# Side-chain swaps in a minibinder against HypA

The target was the bacterial hydrogenase maturation factor HypA.

Target sequence: MHELGVMIEVVKTVENIAEKNALSKIDTLVLQIGELSSIIPRYIEACYPAAVDGTILENTKLKIEILPGNAICYKCNKVFNVIENKSKCPNCESEKFDILCGKEFFIKEIIAC

Starting binder sequence: QLVNGIERTPDGGLMYYINVEDFAPETPAAEHALYATLFRKLRRAIARTSGRTRRFYEELLRMFRRYFREFLAAVAAQ

The predicted pose of the binder on its target:
Amino acid sequence: MHELGVMIEVVKTVENIAEKNALSKIDTLVLQIGELSSIIPRYIEACYPAAVDGTILENTKLKIEILPGNAICYKCNKVFNVIENKSKCPNCESEKFDILCGKEFFIKEIIAC
Amino acid sequence: QLVNGIERTPDGGLMYYINVEDFAPETPAAEHALYATLFRKLRRAIARTSGRTRRFYEELLRMFRRYFREFLAAVAAQ
């Protein structure tokens, strides 16, 4: 799914939440994006104005938090950041590991004032 | 961990957690409606912007037109 399509669905979800909770104004939307996800934060930011135009979120601030991409080495159980270590275990240089986190995309927070 | 829920914060805000993977269109009809919304928003964004920003939206519109043709072809093959 491309970033604009993702943001259109995020807007629909937030509008549903606002309706169910009788919210008339949303100040800030906080997203969390894993660094190993296929979602590019800069593209989310670029698409955001188009996604929220004409919606309850039109004047809502967007905040993006980046979540780390961590893995556990299959051979030696070392936990390491995948990006920082170029997809190799820093302890034994194995390229076999399991991803622990970093593929997330969350609506973390909806701040209504 | 994926957590869906809603909580009030001390200052009267709401906290909500949801995984975006739950946003994928579940049916061809829902996917078609998503494309209709994409095209409407992109055409409006193009009309209201200029320069590099407009070119970005124009590139997105071209890309989504290709995906929409592929989507229609896939639906027709079923």

Every structure and every effect on binding described here was predicted by computation, not measured.

## The loop after strand 2 and the face of helix 1

The first design carried I18→L, in the loop after the binder's second strand, and predicted binding was essentially unchanged. Both isomers lay against target I107 and made a backbone hydrogen bond to it, although the bond between binder V20 and target F105 disappeared. The starting sequence remained the working design.

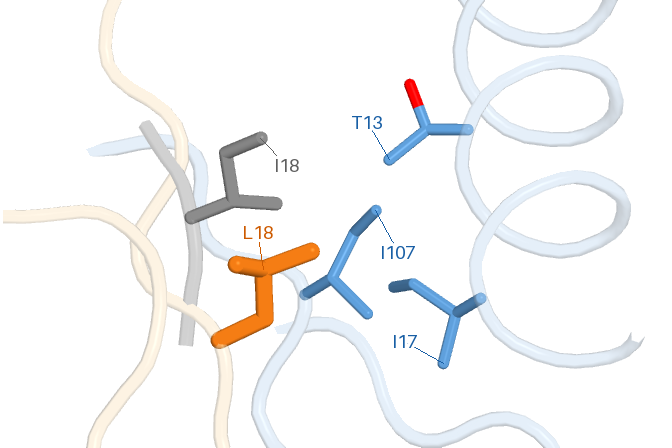
The I18→L swap near target T13, I17 and I107, with the old side chain gray, the new one orange and target residues blue. Only one of the repeated predictions is pictured each time, with dashes for its possible hydrogen bonds; the text follows the consensus of the predictions, so the two can differ.

R48→K, in helix 1, also ranked about the same and was not kept. Lysine preserved arginine's salt bridge to target D53, suggesting that either positive side chain could serve here.

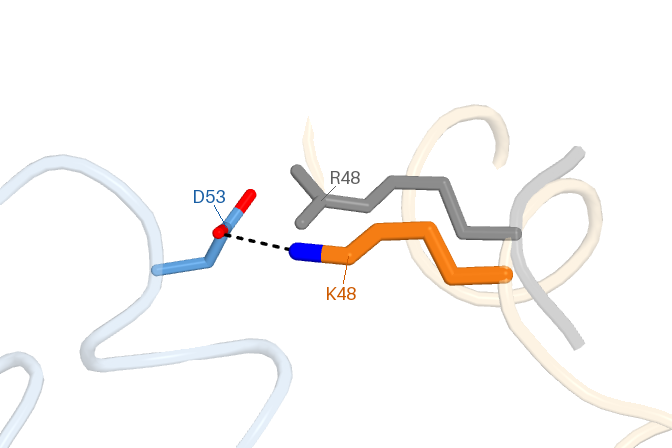
The R48→K swap beside target D53.

Earlier in that helix, L34→V gave a predicted loss and was discarded. Leucine had rested against target I8, but the valine variant could not be placed reliably on the target. Valine is shorter and less suited to a helix, and either property may have mattered.

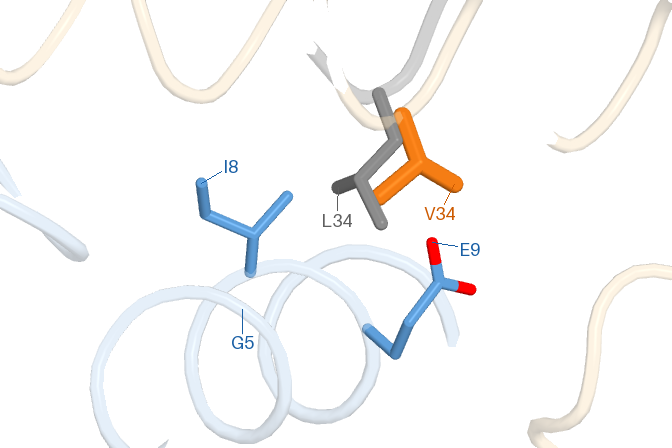
The L34→V swap with target G5, I8 and E9.

K41→E, also in helix 1, was predicted to impair binding. Lysine had touched target I8 and A51 while hydrogen bonding to the backbone of target A51 and D53. No dependable model of the glutamate complex emerged, but a carboxylate cannot donate hydrogen bonds to backbone carbonyls, which offered a likely explanation. Lysine stayed.

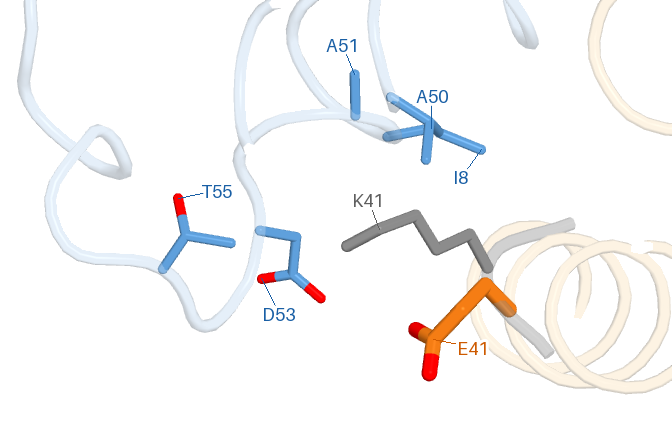
The K41→E variant laid onto the earlier design's pose, near target I8, A51 and D53.

## Helix 2, strand 2 and the ends of helix 1

With F64→Y in helix 2, predicted binding was stronger. Phenylalanine had packed against target H2 and L4. Tyrosine retained the L4 contact and added hydrogen bonds to the backbone of target M1 and G5. Its hydroxyl apparently let the ring combine nonpolar packing with polar bonding at the target's N terminus. This became the working design.

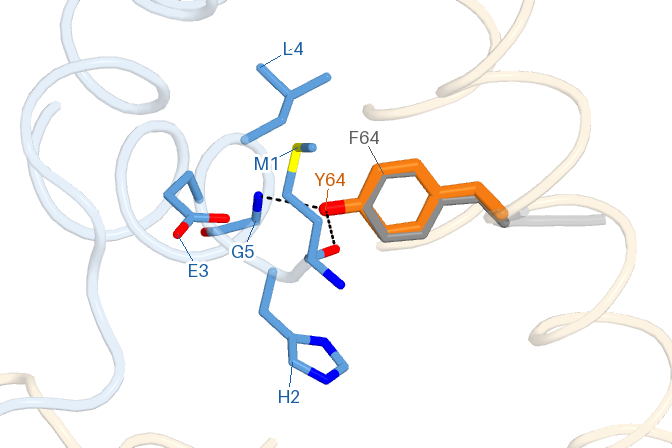
The F64→Y swap among target residues M1 to G5.

The next design combined Y17→L in strand 2 with L34→A in helix 1, and it ranked far worse. Binder Y17 had shared a backbone hydrogen bond with target I107, and binder L34 had met target I8. The variant's placement was too uncertain to show what replaced these contacts. A cost from shortening L34 would agree with the valine result, but the two swaps could not be judged separately. Neither was retained.

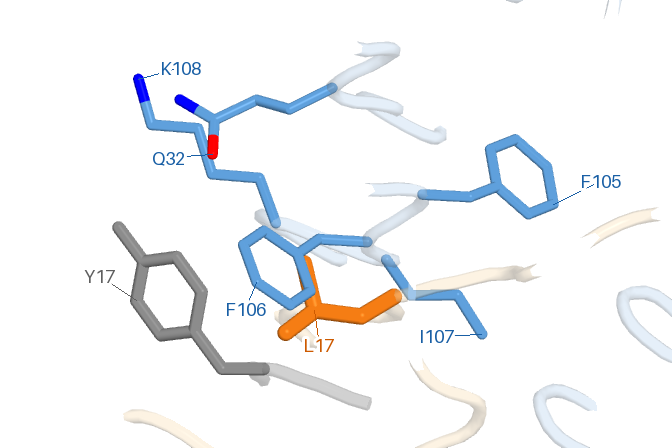
The Y17→L swap near target F105 to K108, with the variant laid onto the earlier design's pose.

A large predicted loss followed R48→S in helix 1, so arginine stayed. The model gave no trustworthy binding arrangement, but serine is short and uncharged and could not reproduce the salt bridge to target D53. Since lysine had been tolerated, the position seemed to need a positive charge on a long side chain.

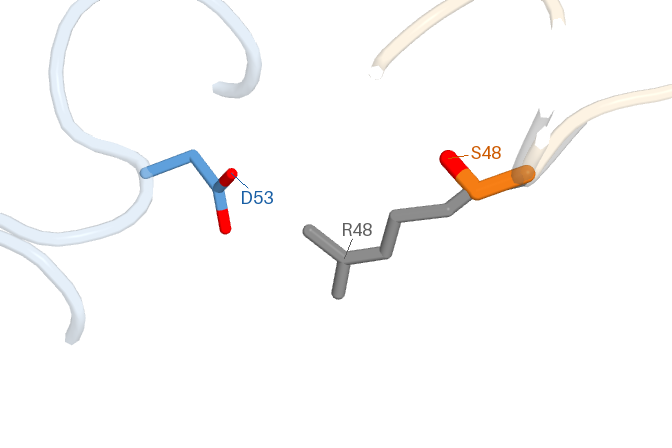
The R48→S swap beside target D53.

Predicted affinity was much lower with F56→Y in helix 2, and the swap was dropped. Phenylalanine had nestled against target M1, A46 and C47, whereas the tyrosine variant had no well-defined pose. This largely nonpolar patch may have offered the hydroxyl no partner, unlike the target backbone near binder position 64.

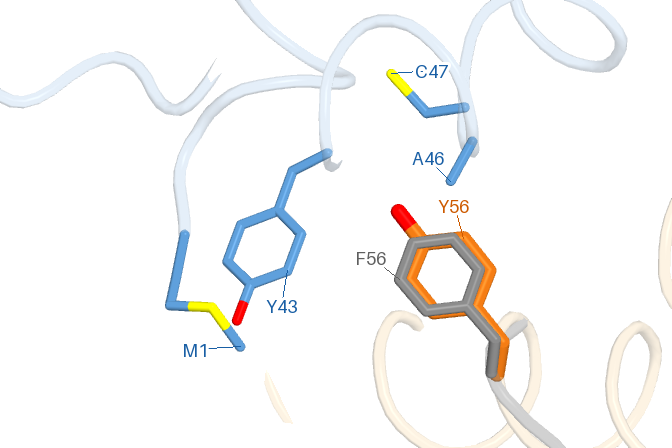
The F56→Y swap with target M1, Y43, A46 and C47.

## Strand 2 and the middle of helix 1

M15→R, in strand 2, brought a predicted gain. Methionine had only grazed target K108 and E109. Arginine lay along target E109 and I111 and formed a salt bridge with E109, a plausible source of the improvement. Its neighbours shifted too: binder Y16 exchanged target I17 for N21 and L23, while binder I18 reached target E109 and lost its backbone bond to I107. The swap entered the working design.

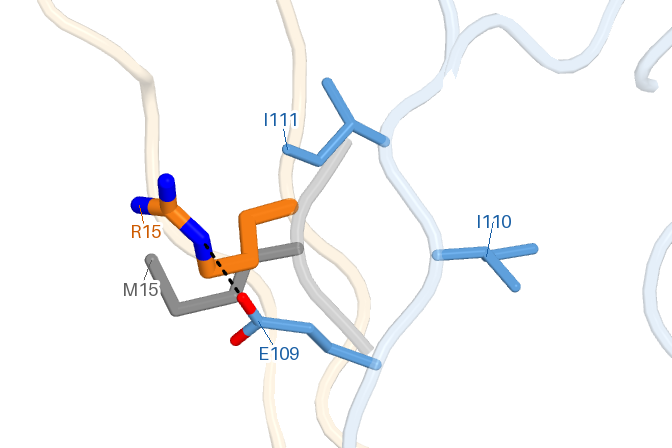
The M15→R swap near target E109, I110 and I111, with the old binder laid onto the new pose.

The design with K41→M in helix 1 ranked far worse and was set aside. Its contacts could not be modelled with confidence. Methionine resembles the hydrocarbon stem of lysine, which had lain against target I8 and A51, but lacks the ammonium tip. Losing the hydrogen bonds to the target backbone at A51 and D53 was therefore the probable cost.

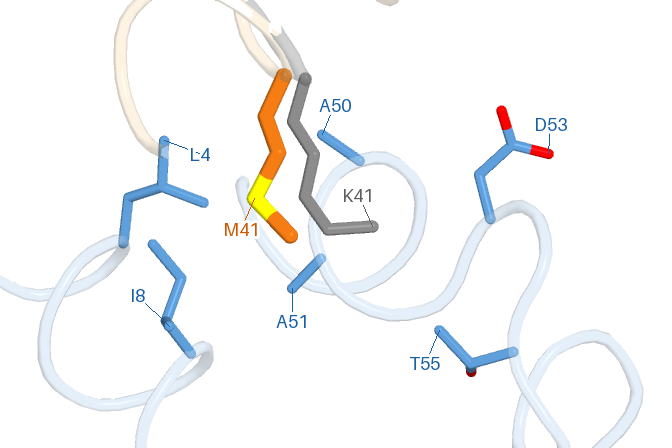
The K41→M swap with target I8, A50, A51 and D53.

One helical turn away, L38→I was predicted to improve binding and was carried forward. Leucine had contacted target L4 and I8, whereas isoleucine contacted G5 and I8. The two side chains are alike in size and hydrophobicity, so the different branching may simply have fitted this target helix better.

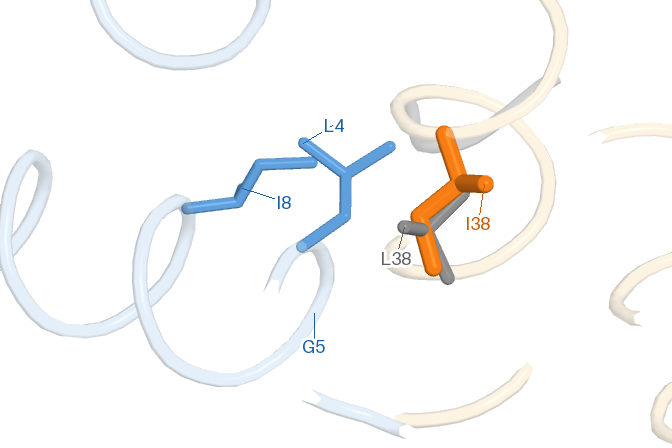
The L38→I swap with target L4, G5 and I8.

G13→R, in strand 2, left predicted affinity about level. Glycine had made only glancing contact with target A112 and C113. Arginine reached target I111 and C113 and formed a salt bridge with target D27. The contacts did not explain why these additions brought no benefit, and the working design kept glycine.

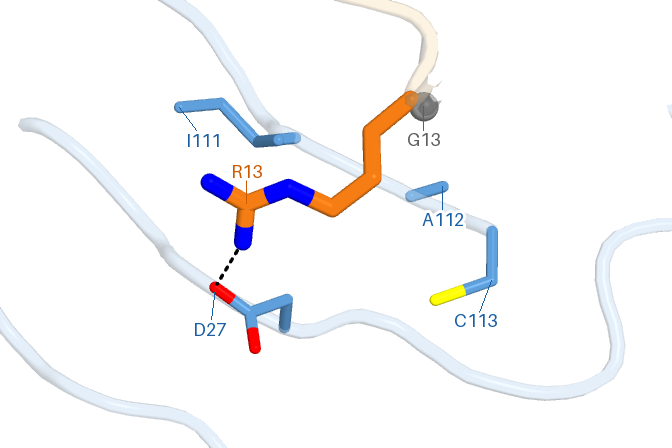
The G13→R swap with target D27, I111, A112 and C113.

## The connecting loop and its flanking strand and helix

Predicted binding was weaker with F23→G, in the loop before helix 1. The ring had spanned target E9, V10 and T13 on a helix and F105 and I107 on a strand; glycine scarcely reached E9. Contacts along binder strand 2 also rearranged. Removing the ring probably uncovered a nonpolar surface and loosened the loop. Phenylalanine was retained.

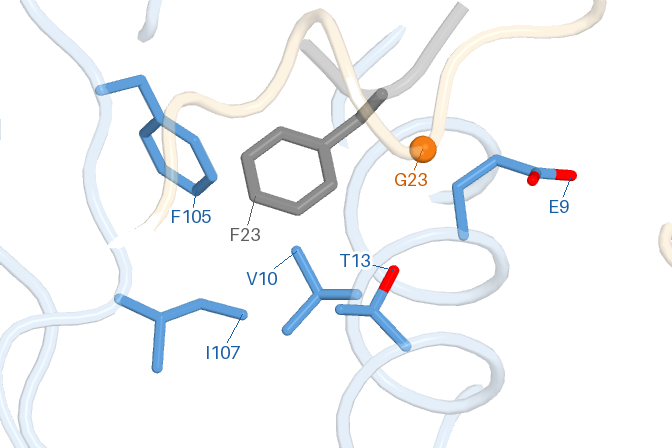
The F23→G swap with target E9, V10, T13, F105 and I107.

In helix 1, K41→L produced a large predicted loss and was rejected. Leucine still touched target I8, but the packing against target A51 and the hydrogen bonds to the A51 and D53 backbone were gone. Farther away, binder Y16 lost its backbone bond to target I110. Glutamate, methionine and leucine all lack a side-chain hydrogen bond donor, which pointed to lysine's tip as the important feature.

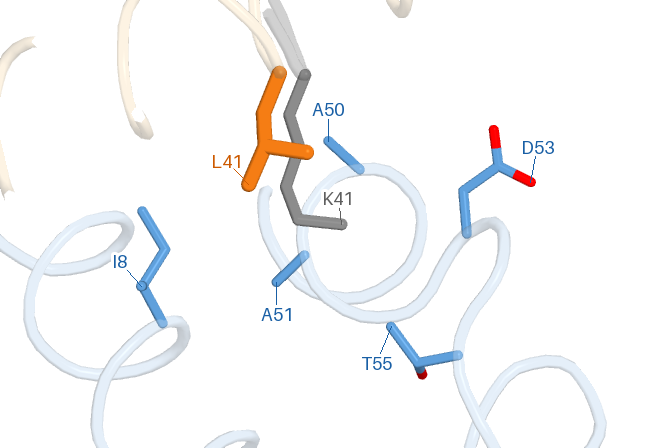
The K41→L swap with target I8, A50, A51 and D53.

A45→L, a turn farther along, ranked worse and was not adopted. Alanine had just brushed target A50, while leucine pressed against both A50 and D53. Elsewhere, binder V20 lost a backbone bond to target I107, and binder E21 and I38 lost contact with target F106 and G5, respectively. The added bulk may have nudged the binder out of position.

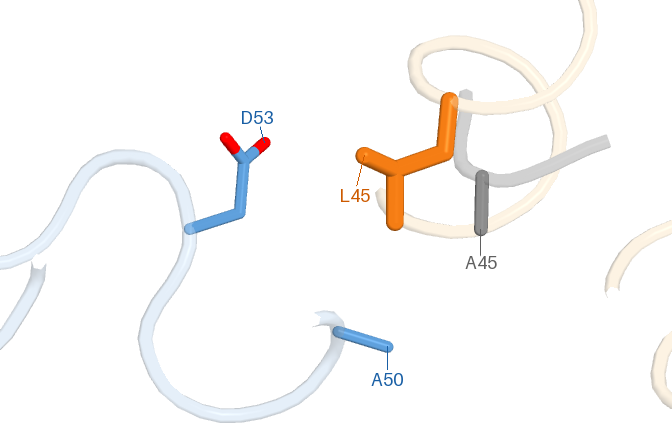
The A45→L swap beside target A50 and D53.

When G13→R and Y16→F were made together in strand 2, predicted affinity was higher. Arginine again paired with target D27 and touched I111, though it sat near the like charge of target K61. Phenylalanine kept tyrosine's packing against target N21, L23 and I110 and its backbone bond to I110. Binder V3 gained contact with target I17, while binder R15 lost contact with target I111. Because G13→R alone had been neutral, the gain presumably came from Y16→F or from the combination, but Y16→F was never tried alone. Both swaps joined the working design.

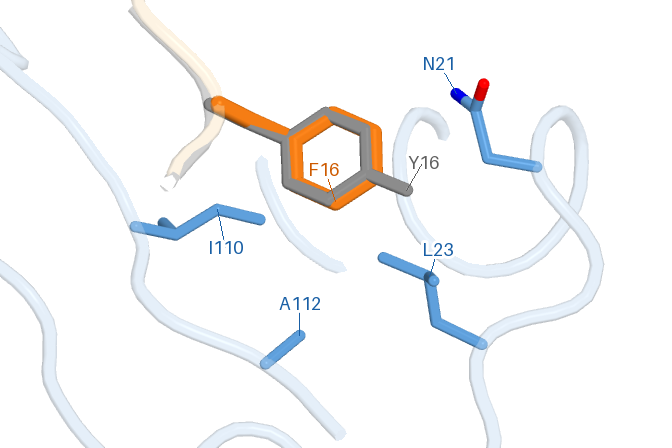
The Y16→F swap with target N21, L23, I110 and A112.

E21→S, in the connecting loop, made no appreciable difference to predicted binding and was not kept. Serine touched target F106 as glutamate had, suggesting that this contact depended little on length or charge.

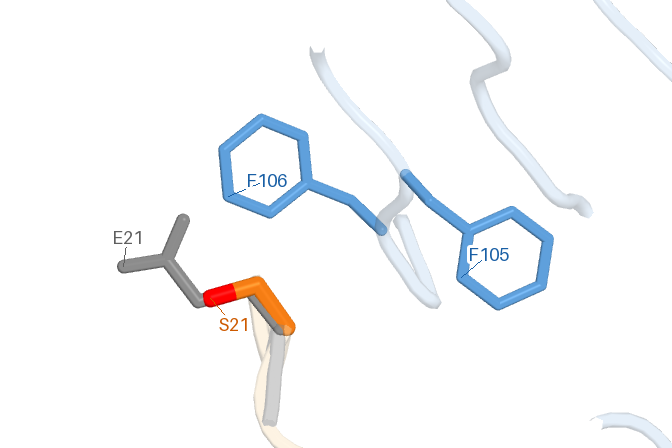
The E21→S swap beside target F105 and F106.

## The whole interface

The best design carried G13→R, M15→R, Y16→F, L38→I and F64→Y. It ranked far better than the start, and its interface was predicted with confidence.

Its sequence was: QLVNGIERTPDGRLRFYINVEDFAPETPAAEHALYATIFRKLRRAIARTSGRTRRFYEELLRMYRRYFREFLAAVAAQ

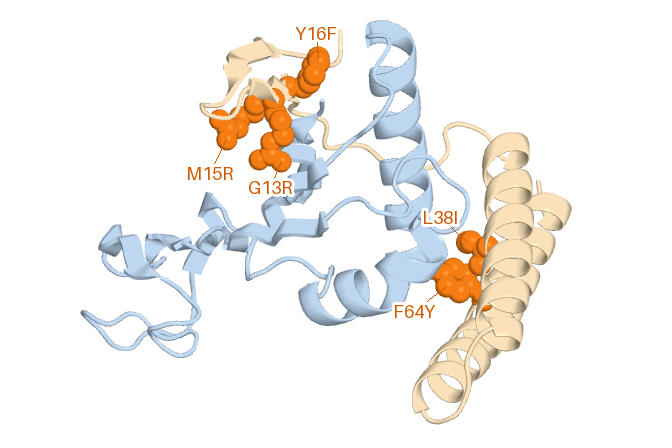
The whole complex, with the target pale blue, the binder pale orange and side chains that differ from the start as orange spheres.

Along binder helix 1, the predictions favored aliphatic side chains against target I8, with leucine preferred at 34 and isoleucine at 38. They favored lysine at 41, hydrogen bonding to the target backbone around A51, and arginine or lysine at 48, paired with target D53. In helix 2, the preferred ring depended on its surroundings: phenylalanine at 56 against a nonpolar patch, and tyrosine at 64 within reach of the target's N-terminal backbone.

In strand 2 and the following loop, the favored design paired its backbone with the target strand from I107 to A112. It placed arginine at 15 opposite target E109, combined arginine at 13 with phenylalanine at 16, and used phenylalanine at 23 to bridge the target's helix and strand. Binder positions 18 and 21 tolerated the swaps tried. The predictions argued against shortening binder residues 23 or 34, enlarging 45, adding a hydroxyl at 56, or removing the positive group at 41 or 48.